# A helical minibinder against the molybdopterin synthase sulfur carrier subunit

The starting design is a 69-residue minibinder that lays two helices across the strands and loops of its target, the molybdopterin synthase sulfur carrier subunit from Nesterenkonia. Every structure and outcome here comes from a model's prediction, and none from an experiment.

Target sequence: MSEHETRAVTVRLYAAAAEAAGTHELTVAVDQHPLPLTQLLEELSGRSRELARVCGQSSCLVNGTRTRAEAGTVRPGDIVDVLPPFAGG

Starting design: HRRKIRQGKETIRVYRRFVKKNRREARRTGSREAIEDYREIRELLRDYLRKFRRYLRRVAALLADDDDD

Predicted structure:
């Protein structure tokens, strides 16, 4: 049984972030909003050390717009894309 | 290095979709915010492509050392 909940943010994960999380998509509950993007990233980081490391190096897009962690907020219904940098020398 | 190339291509495809979406929005509205949003995502794609292409050249050089024809 799945609940369609408007009090959540959808997080899409790519490349190394998806590998670290074991999935390409997560939902994160947001009972109080707006939620600082840093707090959303902390929630993801708590899932594993590997995901924490990858998220710290990734670019975040909130509803398709580049959003810096220290300045951004998210609201229920937002979609966040986590895009790791290309790792290669 | 096949996995890394595949993941890179997937990520570039995602960036291209967002660049197109933001370009359409900037053209539709003409707003300073929308134009700046488009420019920022475009620069993210350009930076990603720069690193990806550098990696591809490195791989091609390694394969050329093994190819003696």
């Amino acid at each position: 049984m799945s609940e369609h909940e408007t009090r959540a943010v959808t997080v899409r994960l790519y490349a190394a972030a998806a590998e670290a999380a074991g999935t390409h998509e997560l939902t994160v509950a947001v009972d109080q909003h707006p939620l600082p993007l840093t707090q959303l990233l902390e929630e993801l980081s708590g899932r594993s050390r590997e995901l924490a490391r990858v998220c710290g190096q990734s670019s975040c897009l909130v509803n398709g717009t580049r959003t810096r962690a220290e300045a951004g907020t998210v609201r229920p219904g937002d979609i966040v894309d986590v895009l790791p940098p290309f790792a290669g020398g | 290095h096949r996995r890394k190339i595949r993941q890179g291509k997937e990520t570039i495809r995602v960036y291209r979709r967002f660049v197109k979406k933001n370009r359409r929005e900037a053209r539709r509205t003409g707003s300073r915010e929308a134009i700046e949003d488009y420019r920022e995502i475009r620069e993210l794609l350009r930076d990603y492509l720069r690193k990806f292409r550098r990696y591809l050249r490195r791989v091609a050089a390694l394969l050329a050392d093994d190819d003696d024809d």

On binder helix 1, R3 and Q7 meet target E19, while V14, Y15 and F18 cover a strand surface that includes target Y14, L61 and L83. Helix 2 passes target T65 and R66, then gathers its Y48, K51, F52 and Y55 around F86 in the target's C-terminal tail.

Each trial mutates the best design so far, called the reference, and is compared with it. Mutations are always in the binder, and target residues are marked as such.

## The R66 loop, the strands and the tail

Trial 1 makes K21→Q + E40→D. K21 only grazes target N63, and E40 rests against target R66. Predicted affinity is essentially unchanged, so the starting design remains the reference. Q21 has no lasting contact, while D40 still reaches target R66, suggesting that the shorter acid serves about as well beside this arginine.

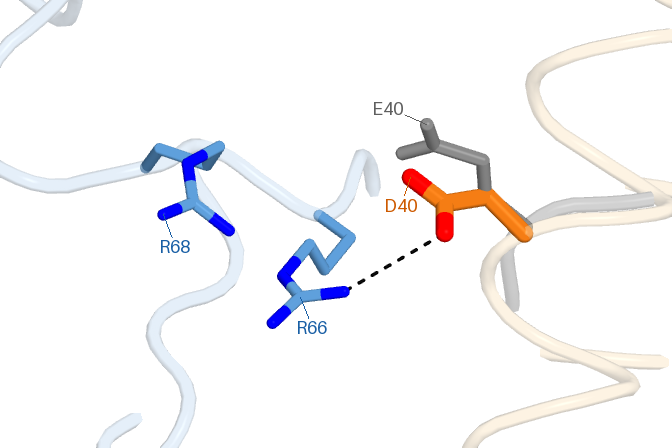
E40→D beside target R66 and R68, with the old side chain gray, the new one orange and target residues blue. In every panel, a dashed line is a polar contact in that particular model; the text goes by what most predictions agree on, which may be fewer bonds.

Trial 2 combines F18→A + I41→T + Y48→F. F18 covers target L61, G64 and D81, I41 touches target L61, and Y48 lies against target P85 and F86. The variant outperforms in silico and becomes the reference. A18 keeps only target G64, T41 brushes target R66, and F48 retains the tyrosine's partners; elsewhere, E10 meets target Y14. A ring without a hydroxyl may suit the nonpolar part of the tail, but no single mutation can be credited.

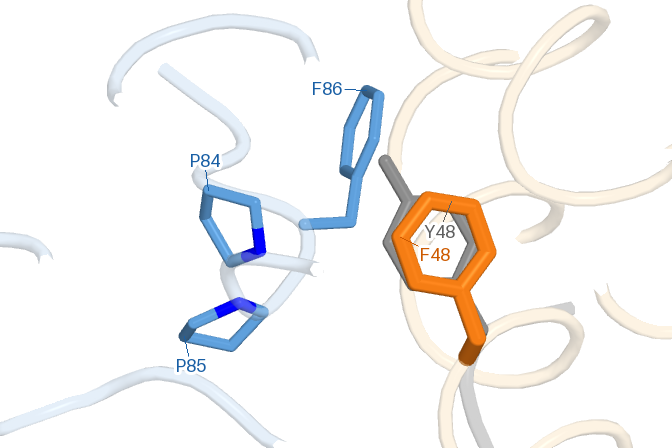
Y48→F beside target P84, P85 and F86.

Trial 3 tests A18→F + Y55→E + R58→K. A18 sits on target G64, Y55 lies along target F86 and G88, and R58 skims target G89. Predicted affinity decreases. F18 recovers its original contacts, but E55 keeps only target F86 and K58 holds nothing steadily. K4 and K21 also lose their hydrogen bonds to the target backbone. Replacing an aromatic ring with a charge beside target F86 is one plausible cost.

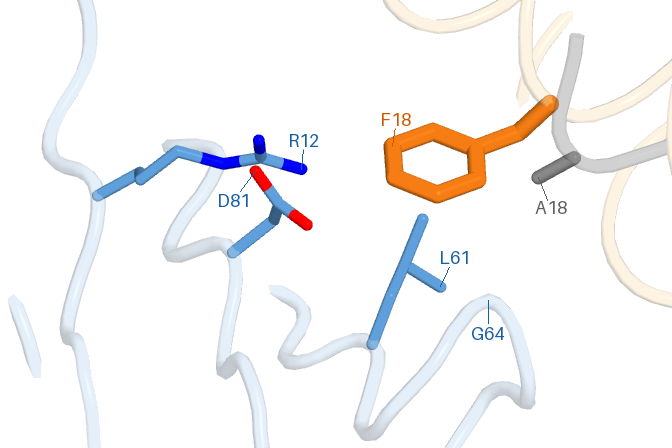
A18→F among target R12, L61, G64 and D81.

Trial 4 introduces E36→Q + K51→P. E36 has no regular partner, whereas K51 leans on target F86. Predicted affinity increases, and both mutations are carried forward. P51 still touches target F86, and Q36 remains unengaged. The contacts do not explain the gain, which is surprising because proline usually strains a helix.

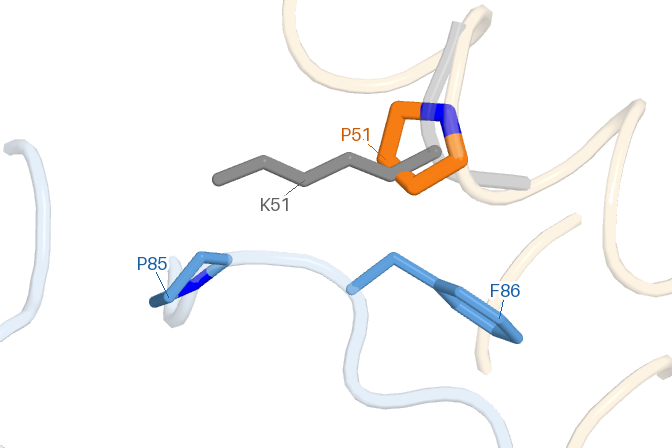
K51→P next to target P85 and F86.

Trial 5 pairs K4→P + F48→L. K4 hydrogen-bonds to the backbone of target A87, and F48 spans target P85 and F86. This variant underperforms in silico by a wide margin. P4 loses the hydrogen bond and merely brushes target F86, while L48 no longer reaches target P85. Both helices give up contact with the tail, and either loss could matter.

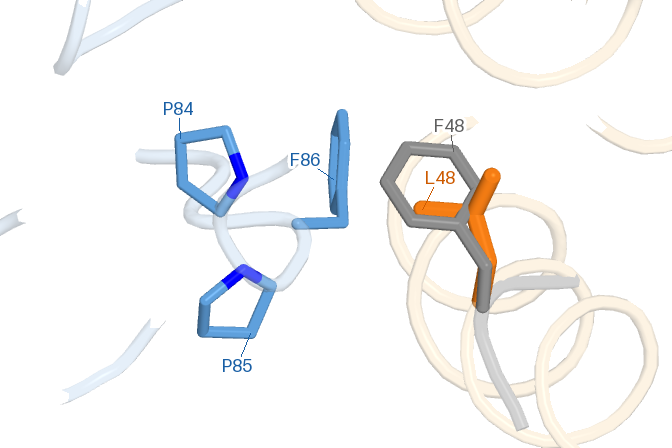
F48→L beside target P84, P85 and F86.

## The strand surface and its borders

Trial 6 makes Y15→E + K21→H + Y55→R. Y15 covers target L61 and L83, K21 hydrogen-bonds to the backbone of target N63, and Y55 contacts target F86 and G88. Predicted affinity decreases sharply. The model cannot place this binder reliably, so its contacts are unknown. Putting charges where aromatic rings covered nonpolar surface is a likely cause, since charged groups are costly to remove from water.

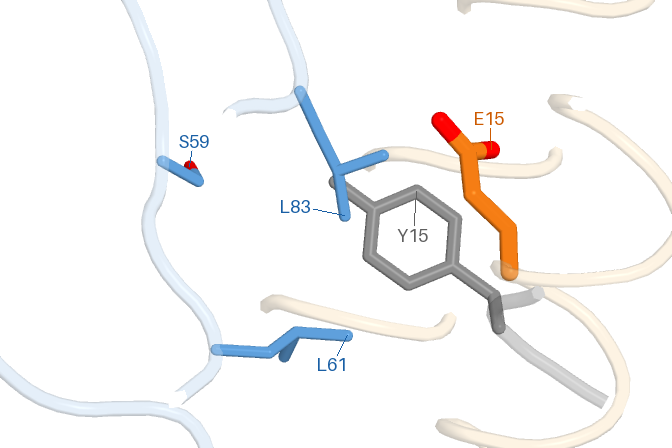
Y15→E with target S59, L61 and L83.

Trial 7 tries A18→Y + Y55→F, where A18 touches target G64 and Y55 meets target F86 and G88. In silico it performs on a par with the reference, which stays. Y18 adds contact with target L61 and a hydrogen bond to target D81, while F55 keeps target F86 but loses target G88. Position 18 apparently has room for a large ring, though the extra contacts bring no net gain in this pairing.

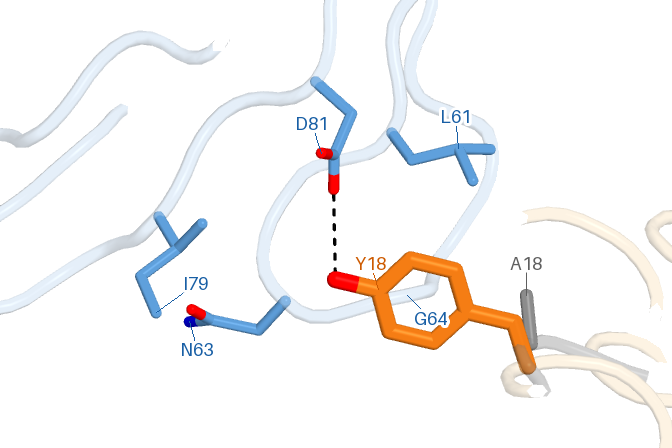
A18→Y among target L61, N63, G64, I79 and D81.

Trial 8 combines V14→T + L44→F. V14 nestles against target Y14 and L83, and L44 against target S59 and R66. A large decrease in predicted affinity follows. T14 loses target L83, F44 keeps the leucine's partners, and farther away K4 and P51 lose their tail contacts. A hydroxyl on the hydrophobic patch, or a bulkier ring shifting helix 2, could be responsible.

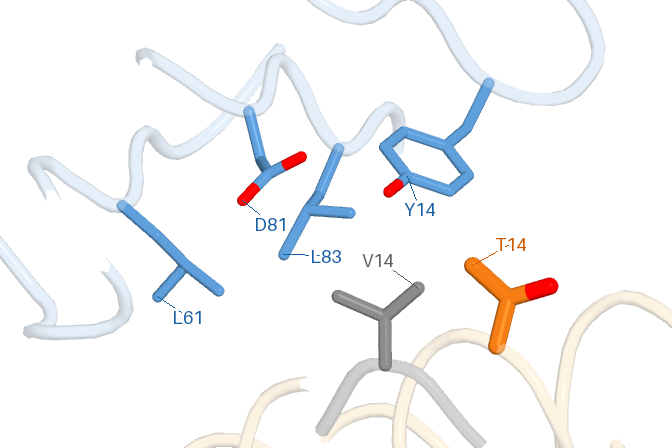
V14→T facing target Y14, L61, D81 and L83.

Trial 9 tests T11→L + P51→F. T11 lightly touches target Y14 and L83, and P51 sits against target F86. The design underperforms in silico. L11 now rests fully on those strand residues, but F51 makes only glancing contact with target F86. F48 also loses target P85, and K4 its bond to target A87. The disturbance at the tail seems to outweigh any benefit on the strands.

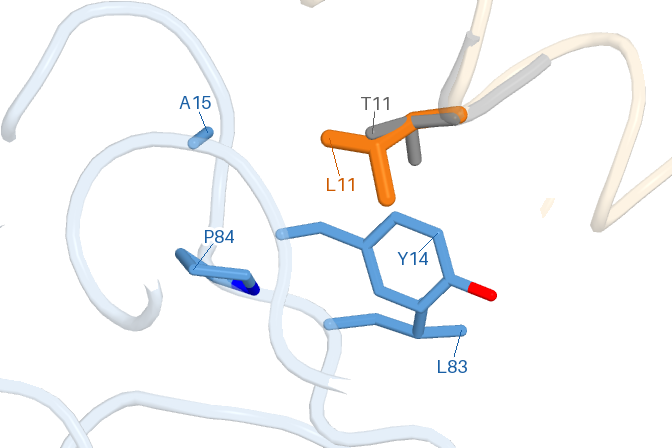
T11→L near target Y14, A15, L83 and P84.

## Along the tail and across to the T65 loop

Trial 10 makes K4→R + A18→V. K4 bonds to the backbone of target A87, and A18 contacts target G64. Here predicted affinity decreases. V18 gains target L61, but R4 lacks the backbone bond and only grazes target F86, while D37 replaces N22 in hydrogen-bonding to target T65. Arginine keeps lysine's charge, so any cost at position 4 may lie in its different shape.

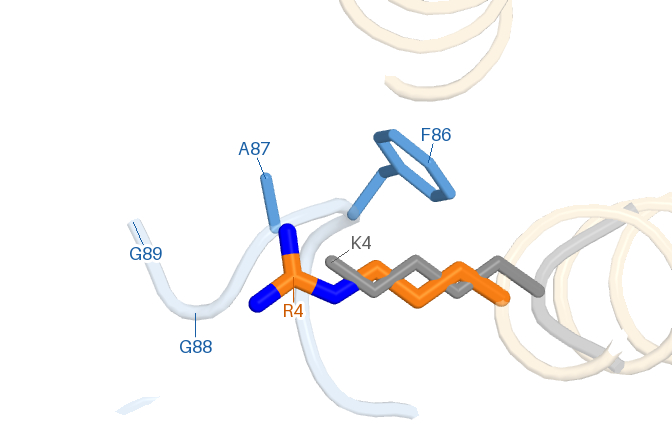
K4→R alongside target F86, A87, G88 and G89.

Trial 11 pairs K21→E + F48→L. K21 donates a hydrogen bond to the backbone of target N63, and F48 covers target P85 and F86. The variant underperforms heavily in silico. E21 only skims target G64, A18 loses its contact there, and L48 again misses target P85. Both trials containing L48 fare badly, which points to a need for the ring, although neither isolates it.

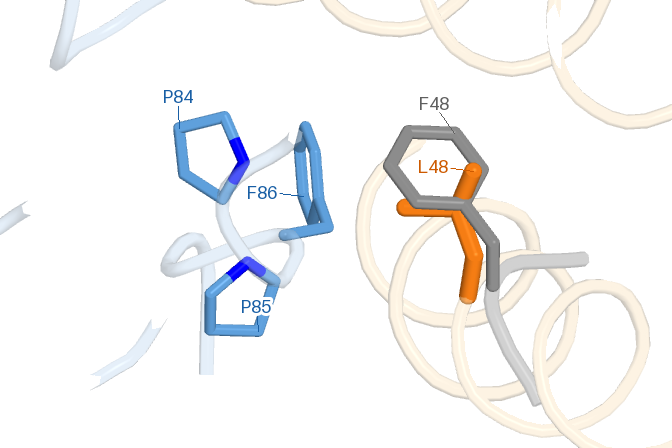
F48→L with target P84, P85 and F86.

Trial 12 introduces D37→H + E40→Y. D37 rests on target T65, and E40 is just within reach of target R66 and R68. Relative to the reference, predicted affinity decreases. H37 stays on target T65 and Y40 lies against target R66, but N22 loses its hydrogen bond to target T65. Removing acids near the target's arginines probably makes the electrostatics less favorable for this already positive binder.

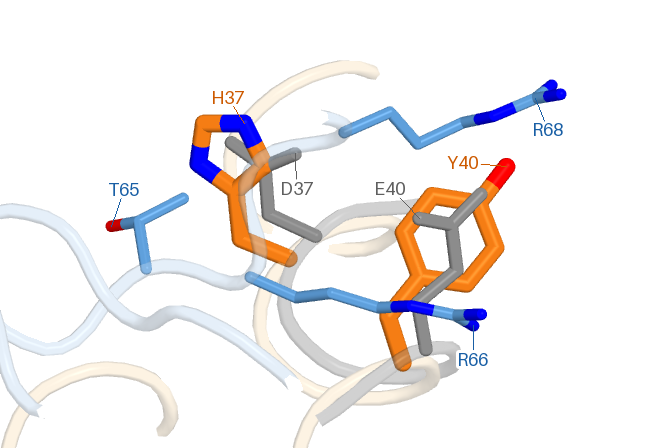
D37→H and E40→Y near target T65, R66 and R68.

## Around target S59 and E19

Trial 13 combines T41→N + L44→Y + F52→I. T41 brushes target G64 and R66, L44 fits against target S59 and R66, and F52 touches target F86. Predicted affinity decreases steeply, and no dependable arrangement of the complex emerges. As in trial 8, an aromatic ring at 44 may crowd the interface, though the lost ring at 52 is also a candidate.

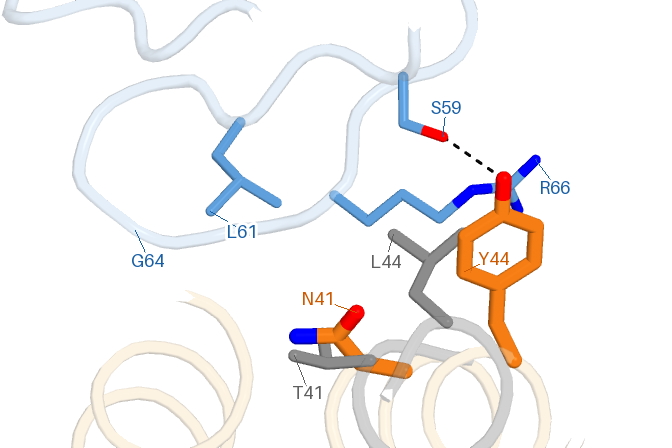
T41→N and L44→Y with target S59, L61, G64 and R66.

Trial 14 tests Q7→A + L44→E + R58→K. Q7 touches target A15 and hydrogen-bonds to target E19, L44 meets target S59 and R66, and R58 grazes target G88 and G89. In silico, the design greatly underperforms. E44 gains a hydrogen bond to target S59 and a salt bridge to target R66, but A7 and R3 both lose target E19, and K58 has no stable partner. The new polar bonds may not repay the cost of burying a charge and releasing target E19.

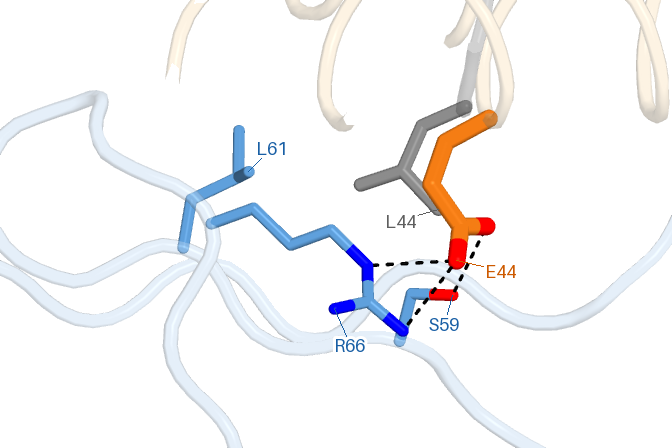
L44→E beside target S59, L61 and R66.

Trial 15 makes Q7→F + D37→N, replacing the glutamine at target A15 and E19 and the aspartate at target T65. Predicted affinity holds roughly level, and the reference is kept. F7 lies against the glutamine's partners without the hydrogen bond, and N37 stays on target T65. That bond therefore looks dispensable, at least when a larger side chain covers the same surface.

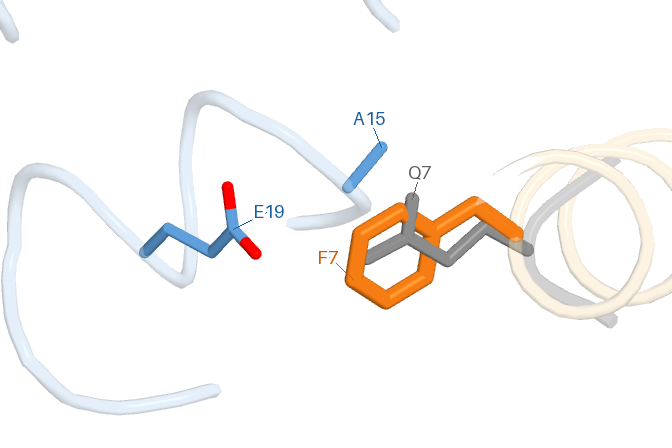
Q7→F next to target A15 and E19.

## The nonpolar surface from L61 to F86

Trial 16 pairs V14→N + R58→H. V14 contacts target Y14 and L83, while R58 skims target G88 and G89. The variant severely underperforms in silico, and the model finds no trustworthy placement for it. Together with trial 8, this suggests that position 14 tolerates polar side chains poorly, although each trial carries another mutation.

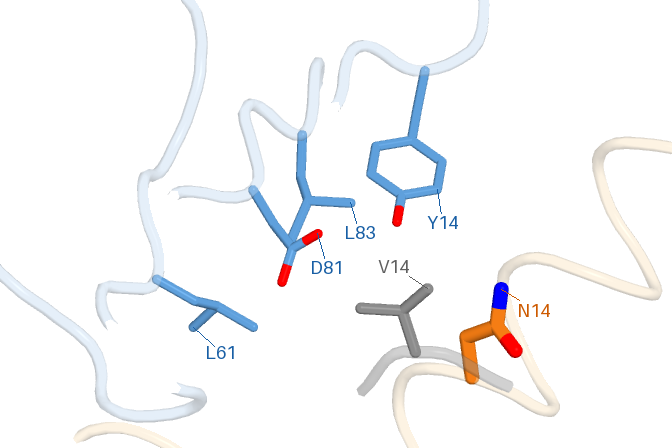
V14→N, with the variant overlaid on the reference's pose, near target Y14, L61, D81 and L83.

Trial 17 tries E10→R + F48→G. E10 has no persistent contact in this reference, and F48 lies across target P85 and F86. Predicted affinity decreases drastically. R10 reaches target Y14, but G48 loses hold of the tail. Glycine removes the ring and tends to loosen a helix, making it the likelier cause, in keeping with both leucine variants at this position.

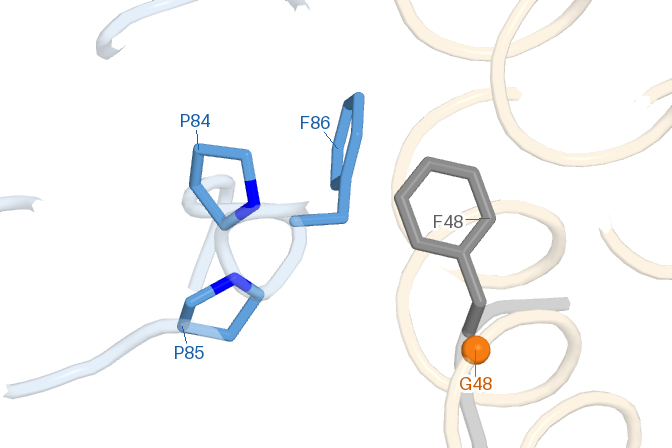
F48→G opposite target P84, P85 and F86.

Trial 18 combines Y15→L + E33→Q. Y15 covers target L61 and L83, and E33 makes no consistent contact. The design outperforms in silico and becomes the reference. L15 keeps both target leucines and Q33 stays unengaged, while T41 gains a hydrogen bond to the backbone of target R66 and V14 loses target L83. A smaller, fully nonpolar side chain may let the helices settle better, though the charge change at 33 could contribute.

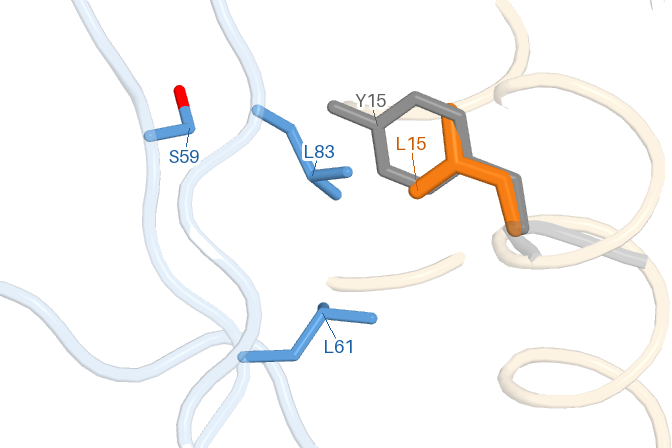
Y15→L facing target S59, L61 and L83.

## The interface as a whole

The best design is that of trial 18, which far outperforms the start in silico. It carries F18→A + I41→T + Y48→F, then E36→Q + K51→P, then Y15→L + E33→Q, and its interface is predicted with confidence.

Final design: HRRKIRQGKETIRVLRRAVKKNRREARRTGSRQAIQDYRETRELLRDFLRPFRRYLRRVAALLADDDDD

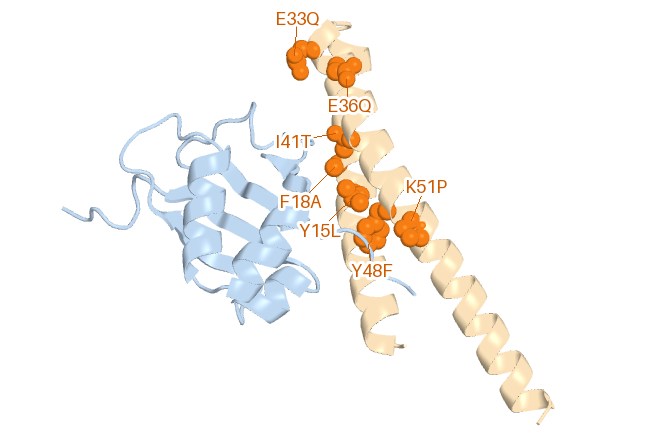
The final complex, with the target pale blue, the binder pale orange and side chains that differ from the start as orange spheres.

Because mutations always come in groups, preferences at single positions remain inferences. At the tail, the predictions favor enclosing target F86 with aromatic rings at 48, 52 and 55, with proline accepted at 51. F48 has the strongest support, probably because it also reaches target P85. On helix 1, lysine at 4 supplies a hydrogen bond to the backbone of target A87.

Over the strands, the predictions favor modest aliphatic side chains: valine at 14 against target Y14, leucine at 15 against target L61 and L83, and leucine at 44 against target S59 and R66. Around them they favor a polar rim, with R3 at target E19, K21 and N22 along target N63 to T65, and an acid at 40 near the target's arginines. Positions 7 and 18 appear more flexible, accepting glutamine or phenylalanine and alanine or tyrosine, respectively.

The predictions disfavor polar replacements at 14, charges at 15, 44 or 55, aromatic bulk at 44 or 51, and anything that removes the ring at 48.